Nanobody substitutions against ribosomal protein bL9c

The target was large ribosomal subunit protein bL9c from Nemaliophycidae.

Target sequence: MAKKKIQIILNSTQKHLGQSGSVLQVAQGYARNYLFPQKLAEPVTKHRLNYIQHKKTQEDLLNKEKRKVAIDIKSQLEAIYKFSIKRKVSDKNSIFGSVTDKDIVDIISQTTGITLHKPHIEIPPIKTIGLYDICITLVNEVNINLKLQILPETTQ

Starting nanobody, numbered sequentially: DVQLVESGGGLVQPGGSLRLSCAASGFTSSIAIMGWFRQAPGKEREFIGAINAGIGVIYYAISERGRFTISRDNSKNTLYLQMNSLRPEDTAVYYCAASLKSIPFFKSAEDVDYWGQGTLVTVSS

The predicted pose of the binder on its target:
Amino acid sequence: MAKKKIQIILNSTQKHLGQSGSVLQVAQGYARNYLFPQKLAEPVTKHRLNYIQHKKTQEDLLNKEKRKVAIDIKSQLEAIYKFSIKRKVSDKNSIFGSVTDKDIVDIISQTTGITLHKPHIEIPPIKTIGLYDICITLVNEVNINLKLQILPETTQ
Amino acid sequence: DVQLVESGGGLVQPGGSLRLSCAASGFTSSIAIMGWFRQAPGKEREFIGAINAGIGVIYYAISERGRFTISRDNSKNTLYLQMNSLRPEDTAVYYCAASLKSIPFFKSAEDVDYWGQGTLVTVSS
């Protein structure tokens, strides 16, 4: 009994086989009697394999370009490095309220014109005036490290 | 072949609001930078703002804060300009612009690769 294997492309992620778009070798009977009838996979042809490889290559190039331009933003913001926010203070330099993602997006926008849309920002607990480290992550895992200076309002 | 088609222009009263749309076609990538310029009669094209939706960055001209908002619907490849509190000096032809350059956003007309035909916005009583 010949145990022939064929190459197939998964149409959907299968827990025991792999992710959608993966090229696998499986037993011919398994593919013919289970995978193909249920449209869980398709046979590999040279044309389809070339298409999948081309699509993957285009996605990789896109991600590299996104990372390059995100690094450009990082360089621009880190060249400024320190951003300052004024807050009303109470006894012992404590500030009222909290410092939020919006406050950080707003001061960067006011200073540079660059508005970050729903960025991931790691903000330490800020309860007093002072200088704090913040880390902003863009969608391509580019991390921007800045100083946030909290200053007291000068007008009573 | 890249094409940009603006819509949504028209006559609006001072203090009113208007939403411009720009439908883009012919792009093979989501990394395109899109934005808005305007040109009032007798003046040069003025940059309003640009968005790079792929990295989540919007850049506005320093003078264009608070009244105008740029957004992009990635699923429809459509750029929007929401204009609020309109004034007679906002009367202009509004142009959609796009760039495929490897920069985070464009700030001037020199960075633009493709222009739309423009849509007229008139703010008058």
């Amino acid at each position: 009994m010949a145990k022939k294997k064929i190459q197939i492309i998964l149409n959907s992620t299968q827990k025991h086989l792999g992710q959608s778009g993966s090229v696998l070798q499986v037993a011919q009977g398994y593919a013919r009697n289970y995978l193909f009838p249920q449209k869980l996979a398709e046979p590999v042809t040279k044309h389809r394999l070339n298409y999948i490889q081309h699509k993957k290559t285009q996605e990789d190039l896109l991600n590299k370009e996104k990372r390059k331009v995100a690094i450009d933003i990082k360089s621009q913001l880190e060249a400024i490095y320190k951003f300052s926010i004024k807050r009303k203070v109470s006894d012992k330099n404590s500030i009222f309220g909290s410092v939020t993602d919006k406050d950080i997006v707003d001061i960067i926008s006011q200073t540079t014109g660059i508005t970050l849309h729903k960025p991931h920002i790691e903000i330490p607990p800020i309860k007093t005036i002072g200088l704090y480290d913040i880390c902003i992550t863009l969608v391509n895992e580019v991390n921007i490290n800045l100083k946030l200076q909290i200053l007291p309002e000068t007008t009573q | 072949d890249v094409q940009l088609v603006e819509s949504g222009g028209g006559l609006v009263q001072p203090g009113g609001s208007l939403r411009l749309s720009c439908a883009a076609s012919g792009f093979t990538s989501s990394i395109a930078i899109m934005g808005w310029f305007r040109q009032a009669p007798g003046k040069e094209r003025e940059f309003i703002g640009a968005i790079n939706a792929g990295i989540g960055v919007i850049y506005y001209a320093i003078s264009e804060r608070g009244r105008f908002t740029i957004s992009r619907d990635n699923s429809k490849n459509t750029l929007y300009l929401q204009m609020n509190s309109l004034r007679p000096e906002d009367t202009a032809v509004y142009y959609c612009a796009a760039s495929l350059k490897s920069i985070p956003f464009f700030k001037s007309a020199e960075d633009v690769d493709y222009w739309g035909q423009g849509t007229l916005v008139t703010v008058s009583s």

All structures and binding changes here were computed, and none was checked by experiment.

The first mutant changed the binder's S to W at position 29, S to L at 30, I to T at 58 and I to K at 103. Both serines had grazed target L62, I103 had grazed target V69, and I58 had shared a backbone hydrogen bond with target T115. With these applied, predicted binding was greatly reduced, so the starting design remained the reference. No reliable bound structure emerged, and no single substitution could be blamed.

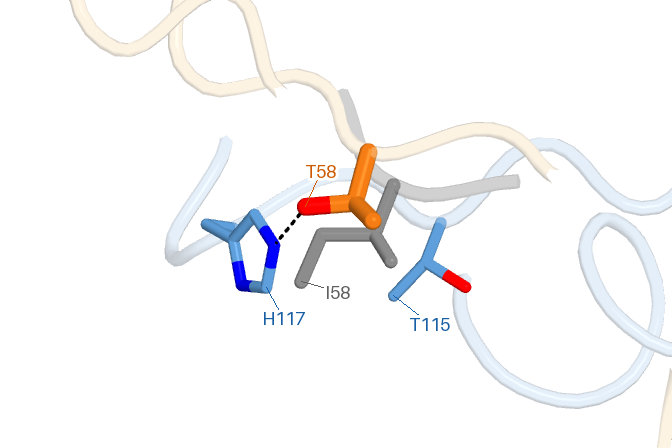
I to T at position 58 near target T115 and H117, with the old side chain gray, the new one orange and target residues blue. The close-ups each come from a single predicted structure, whose polar contacts are dashed; the discussion ignores those that don't recur across predictions.

Next came G to Y at position 54, V to Y at 57, I to M at 58 and F to Q at 105. G54 had lightly touched target K66 and V139, V57 and F105 had rested against target I73, F105 also met target I114, and I58 bonded to target T115. Bottom line: much poorer predicted binding, with no dependable pose. Two tyrosines may have crowded CDR2, or glutamine may have suited the hydrophobic patch badly.

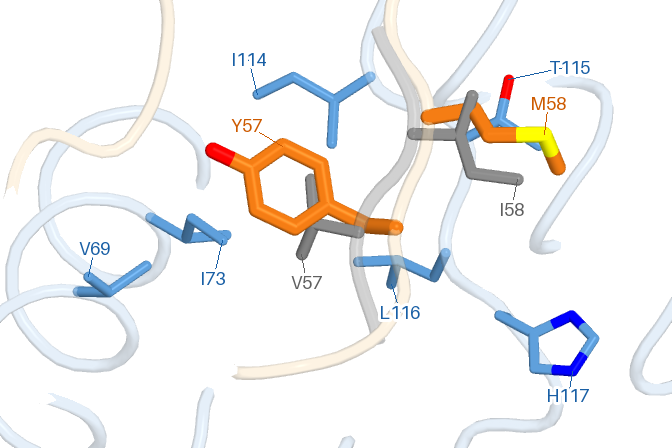
V to Y at position 57 and I to M at 58, beside target I73, I114 and T115.

Another mutant combined S to P at position 29, I to L at 55, K to G at 107 and S to R at 108. Only I55 had been well engaged, against target K66, V69, A70 and V139. The computed effect was a severe impairment. The complex could not be modelled with confidence, which left the cause open.

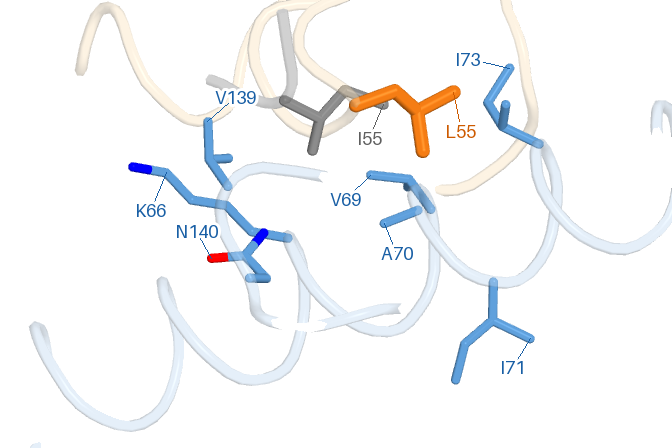
I to L at position 55, overlaid on the earlier design's pose, among target K66, V69, A70 and V139.

G to L at position 54 was then paired with F to R at 106. The glycine had only brushed target K66 and V139, and the phenylalanine had no consistent partner. Swapped into the reference, the pair boosted predicted binding, and both were kept. L54 lay against target E65, and R106 formed a salt bridge with target D72.

The pose also shifted. Binder N52, I62 and R65 gained packing with target V69, T112 and Q110, respectively, while binder I31 and I55 lost theirs with target K66 and A70, and binder G56 lost a backbone hydrogen bond to target H117. Added nonpolar surface, charge pairing and the new seating could each have helped.

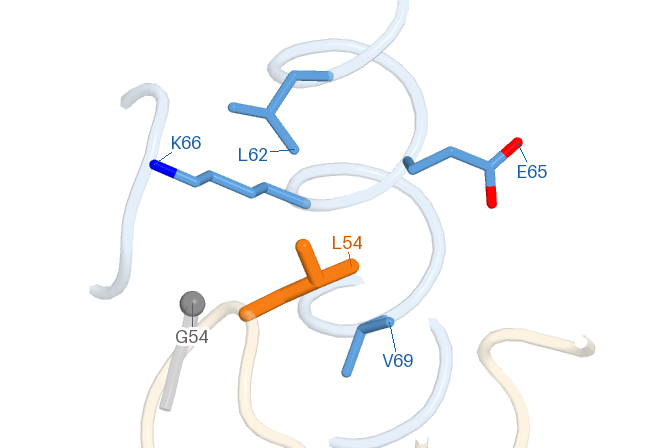
G to L at position 54, near target L62, E65, K66 and V69.

The following mutant carried N to G at position 52, I to Y at 55, V to L at 57 and S to V at 102. N52 had met target V69, I55 target K66, V69 and V139, and V57 target I73 and L116, while S102 hydrogen-bonded to target E65. With these in place, binding was expected to fall sharply, and no convincing pose was found. Valine lacks serine's hydroxyl, and the larger CDR2 side chains may have fitted poorly.

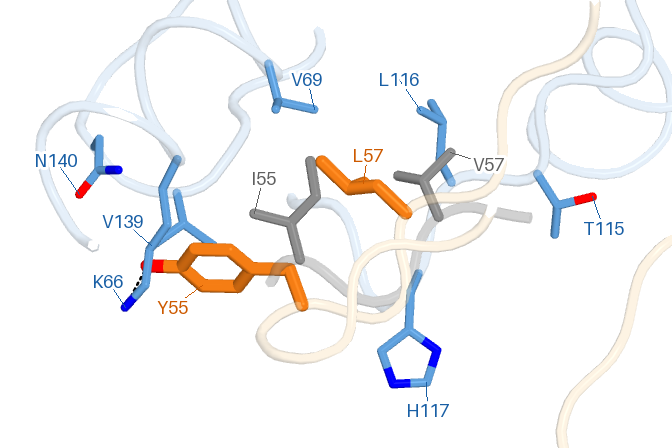
I to Y at position 55 and V to L at 57, with target K66, V69, L116 and V139.

Then came I to L at position 55, G to K at 56, S to L at 102 and R to D at 106. I55 had contacted target K66, V69 and V139, G56 had skimmed target T115 and H117, and S102 and R106 had paired with target E65 and D72. The verdict was far poorer predicted binding. There was no trustworthy structure to inspect, but both target acids lost their partners, and aspartate may have repelled target D72.

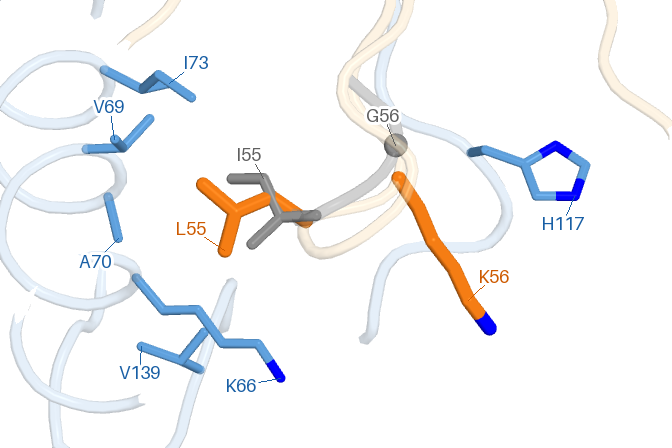
I to L at position 55 and G to K at 56, near target K66, V69 and H117.

G to L at position 56 was tried alone, replacing the residue that just reached target T115 and H117. The prediction was an impairment. L56 packed against target H117 and restored the backbone hydrogen bond to it, so the contacts did not explain the loss. Perhaps the loop needed a backbone shape that glycine adopts more easily.

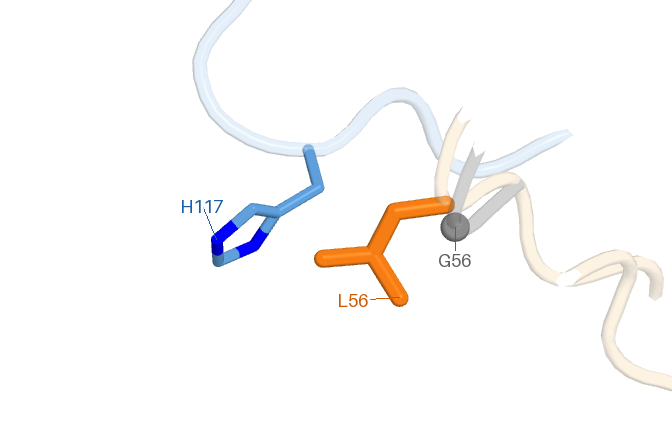
G to L at position 56, beside target H117.

I to N at position 58 altered the residue whose backbone bonded to target T115. Introduced into the reference, it weakened modelled binding. N58 kept that hydrogen bond, which pointed to the side chain. Beta-branched isoleucine favors an extended backbone more than asparagine does, and may have held this stretch ready to pair with the target.

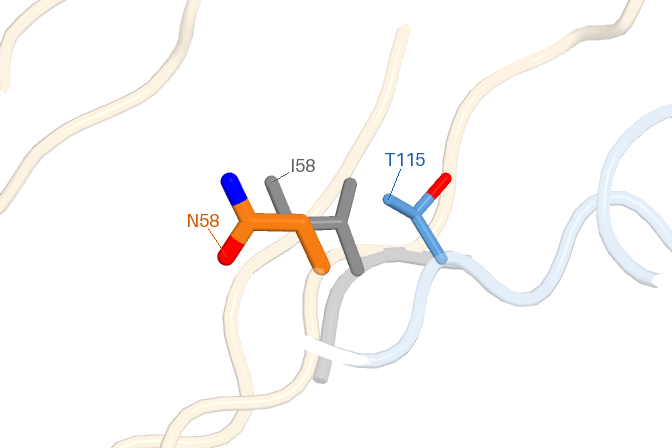
I to N at position 58, beside target T115.

I to L at position 55 was then tested by itself, where isoleucine had touched target K66, V69 and V139. With it applied, predicted binding was enhanced, and this became the reference. L55 sat against target K66, V69 and A70. Binder L54 gained target K66 and binder I103 gained target K68, though binder V57 lost target L116 and binder S102 lost its bond to target E65. Moving the side chain's branch point probably improved the fit against the helix. The same substitution had appeared in two rejected mutants, so a poor combination said little about its individual members.

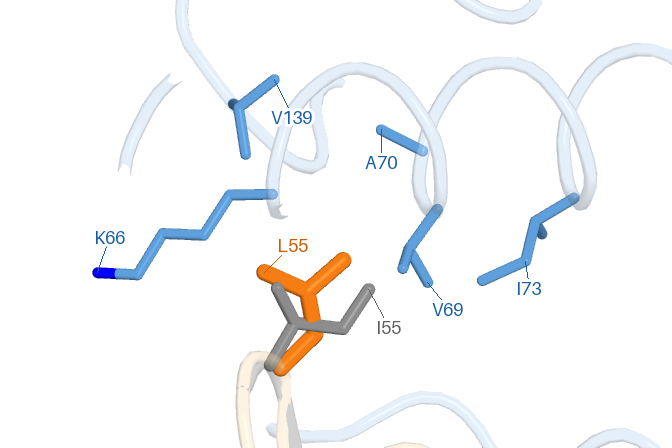
I to L at position 55, among target K66, V69, A70 and V139.

The next mutant had L to Y at position 54, L to V at 55, G to E at 56 and Y to G at 59. The leucines had together covered target E65, K66, V69 and A70, G56 had made only glancing contact, and Y59 had leaned on target I114. Bottom line: much weaker computed binding, without a credible pose. Shrinking residues 55 and 59 plausibly removed hydrophobic packing, though the other substitutions may also have hurt.

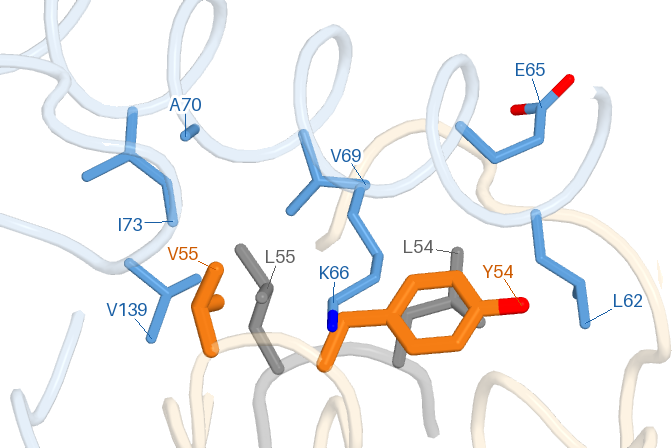
L to V at position 55 and L to Y at 54, with target E65, K66, V69 and A70.

L to I at position 54 came with I to R at 103. L54 had touched target E65 and K66, and I103 had lain across target K68, V69 and D72. The modelled effect was an impairment. I54 kept the leucine's partners and added target L62, whereas R103 merely grazed target E65. Lost packing at 103 was one candidate, but a positive charge near target K68 or the altered branching at 54 could also have been responsible.

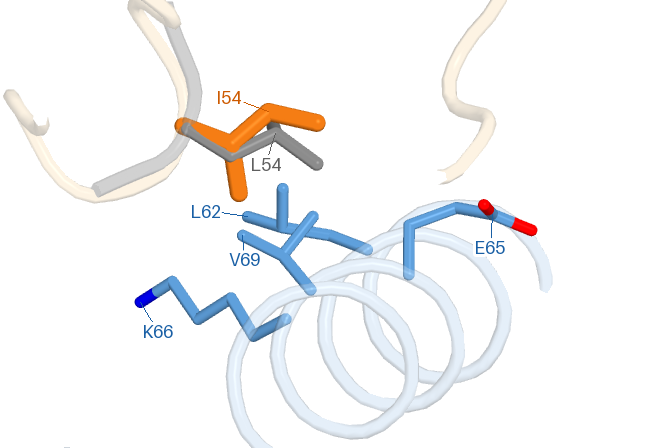
L to I at position 54, near target L62, E65 and K66.

Another combination was I to N at position 33, A to N at 53, I to M at 103 and S to R at 108. Only I103 had steady partners, target K68, V69 and D72. Swapped into the reference, these strengthened predicted binding, and all were carried forward. M103 kept the same partners, and the other new residues made no lasting target contact. Elsewhere, binder V57 regained target L116, binder R65 packed against target S109, and binder S102 recovered its hydrogen bond to target E65. The benefit may have come indirectly through loop positioning, and no one substitution could be credited.

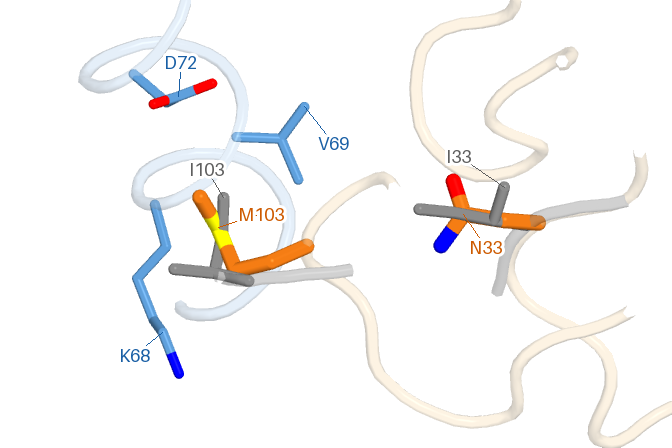
I to M at position 103 and I to N at 33, with target K68, V69 and D72.

L to K at position 54 was combined with P to F at 104, replacing residues that rested on target E65 and V69, respectively. With both applied, expected binding was greatly reduced. K54 only brushed target L62, E65 and K66, forming no salt bridge, and F104 only brushed target V69 and D72. Binder N52 gained target V69, but binder V57, I62 and R65 lost packing with target L116, T112 and S109. Losing either leucine's nonpolar surface or proline's rigidity may have unsettled the wider interface.

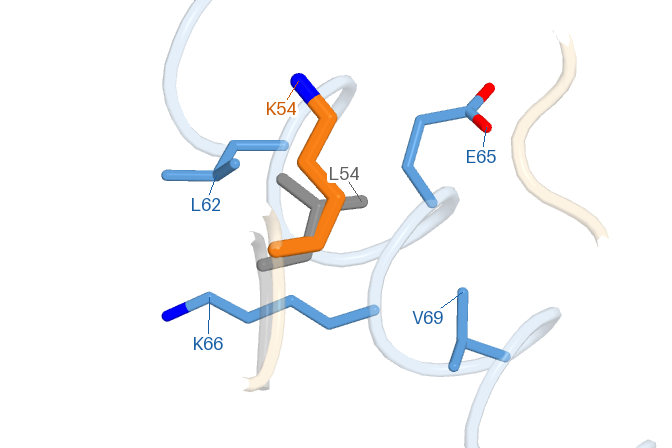
L to K at position 54, near target L62, E65 and K66.

M to D at position 103 replaced the side chain spanning target K68, V69 and D72. The upshot was essentially unaffected predicted binding, and methionine stayed. D103 scarcely reached target K68. Binder N52 gained target V69, while binder P104 lost it and binder R65 lost packing with target S109. Methionine's packing was apparently dispensable, or attraction between the aspartate and target K68 offset its loss.

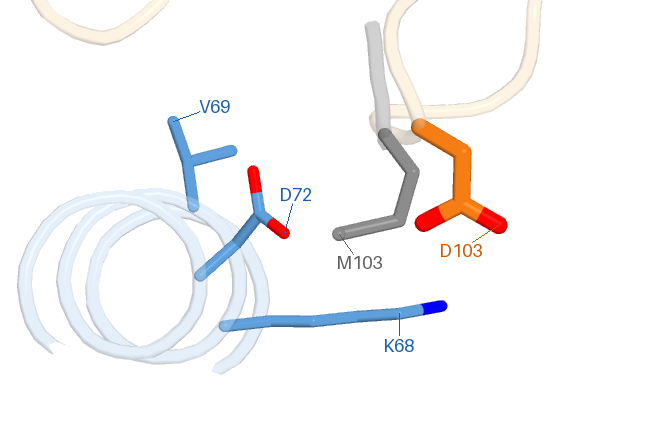
M to D at position 103, beside target K68, V69 and D72.

Next were G to L at position 56, Y to I at 59, S to W at 102 and R to Y at 106. Y59 had covered target I73 and I114, and S102 had bonded to target E65. G56 lightly touched target T115 and H117, and R106 by now only grazed target D72. The computed result was a large impairment. L56 met target H117, I59 kept only target I114, W102 lay on target V69, which binder P104 lost, and Y106 had no stable partner. Leucine at 56 had already hurt alone, and losing the serine's hydrogen bond and some aromatic packing probably added to the cost.

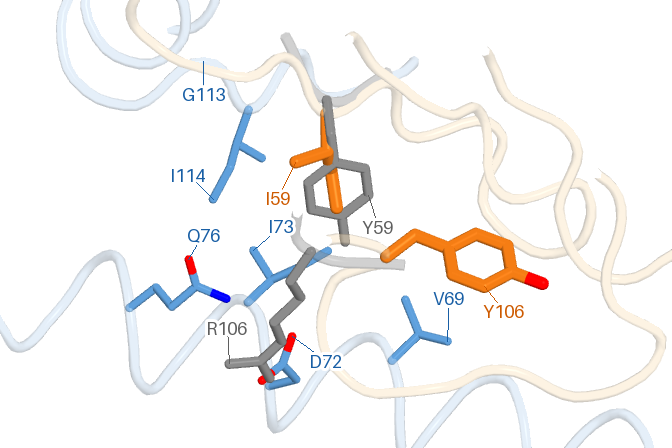
Y to I at position 59 and R to Y at 106, with target D72, I73 and I114.

A further mutant took L to G at position 54, L to I at 55, M to V at 103 and R to L at 106. L54 had contacted target E65, L55 target K66, V69 and A70, and M103 target K68, V69 and D72, with R106 just reaching that aspartate. Placed in the reference, the set severely impaired predicted binding and gave no reliable pose. It undid substitutions from earlier gains, including the individually helpful L55, which likely contributed.

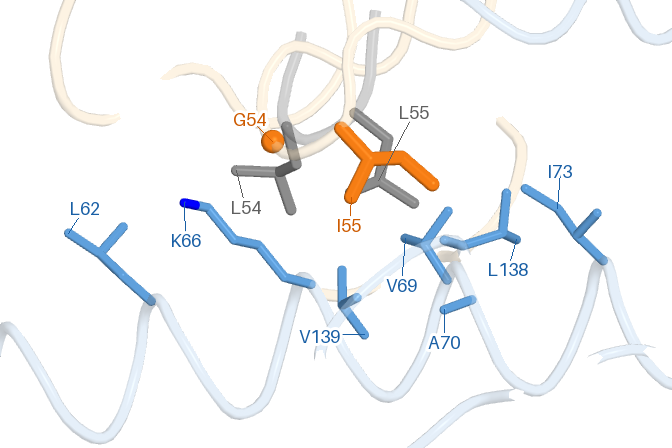
L to I at position 55 and L to G at 54, near target K66, V69, A70 and V139.

R to K at position 106 kept the positive charge on a residue in faint contact with target D72. With it applied, predicted binding was roughly maintained, and arginine stayed. K106 had no persistent target contact, suggesting that a direct salt bridge here mattered little in this reference.

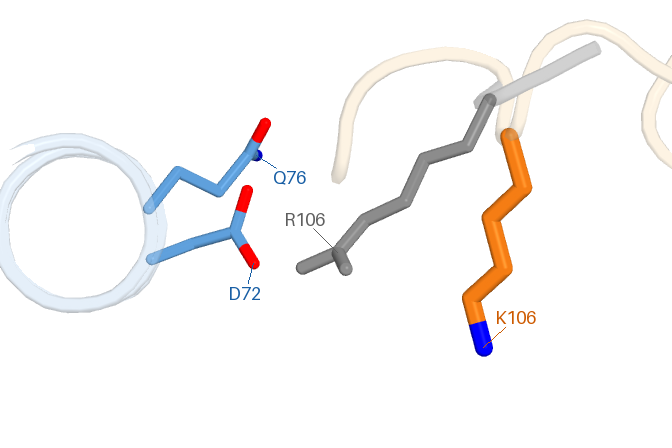
R to K at position 106, near target D72 and Q76.

M to Y at position 103 put an aromatic ring where methionine had met target K68, V69 and D72. Bottom line: predicted binding was about the same, and the reference stood. Y103 packed only against target K68, and binder R65, S102 and P104 lost packing with target S109, E65 and V69. Those losses did not show in the outcome, so, as with aspartate, the position appeared tolerant.

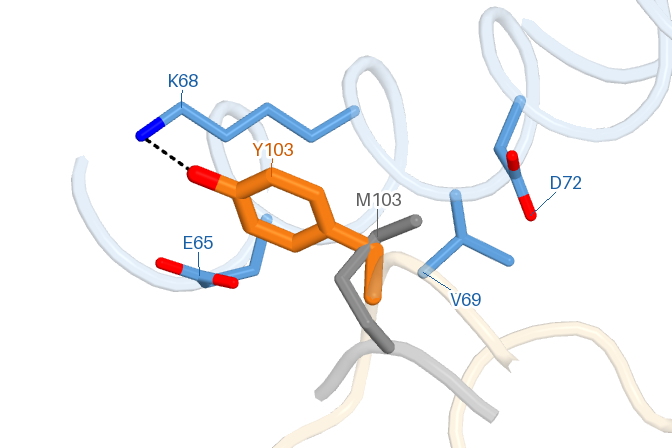
M to Y at position 103, with target E65, K68, V69 and D72.

The best design overall therefore carried I to N at position 33, A to N at 53, G to L at 54, I to L at 55, I to M at 103, F to R at 106 and S to R at 108. It was predicted to bind far better than the start, with a confidently modelled interface.

Final sequence: DVQLVESGGGLVQPGGSLRLSCAASGFTSSIANMGWFRQAPGKEREFIGAINNLLGVIYYAISERGRFTISRDNSKNTLYLQMNSLRPEDTAVYYCAASLKSMPFRKRAEDVDYWGQGTLVTVSS

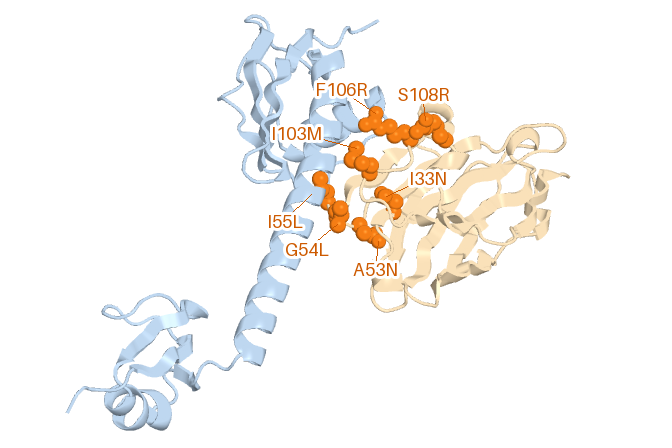
The final complex, with the target pale blue, the binder pale orange and side chains that differ from the start as orange spheres.

Overall, the predictions favored a largely hydrophobic CDR2 laid against the target's helix from E65 to I73 and its loop from G113 to L116. That meant leucine at binder position 55, the only gain isolated by a single substitution, alongside leucine at 54, valine at 57 and tyrosine at 59. Glycine beat leucine at 56, and isoleucine beat asparagine at 58. The backbones of binder I58 and Y60 hydrogen-bonded to target T115 and G113, while framework I62 and R65 extended the interface to target T112, S109 and Q110.

In CDR3, the favored design had a small hydrogen-bond donor at 102 for target E65 and proline at 104 against target V69. Position 103 accepted methionine, aspartate or tyrosine, and 106 accepted arginine or lysine. The predictions argued against aromatic bulk at 54, 55 or 57, lysine at 54, trimming Y59, hydrophobic replacements for S102, a positive charge at 103, phenylalanine at 104 and an acid at 106, although each of these warnings came only from mutants with several substitutions.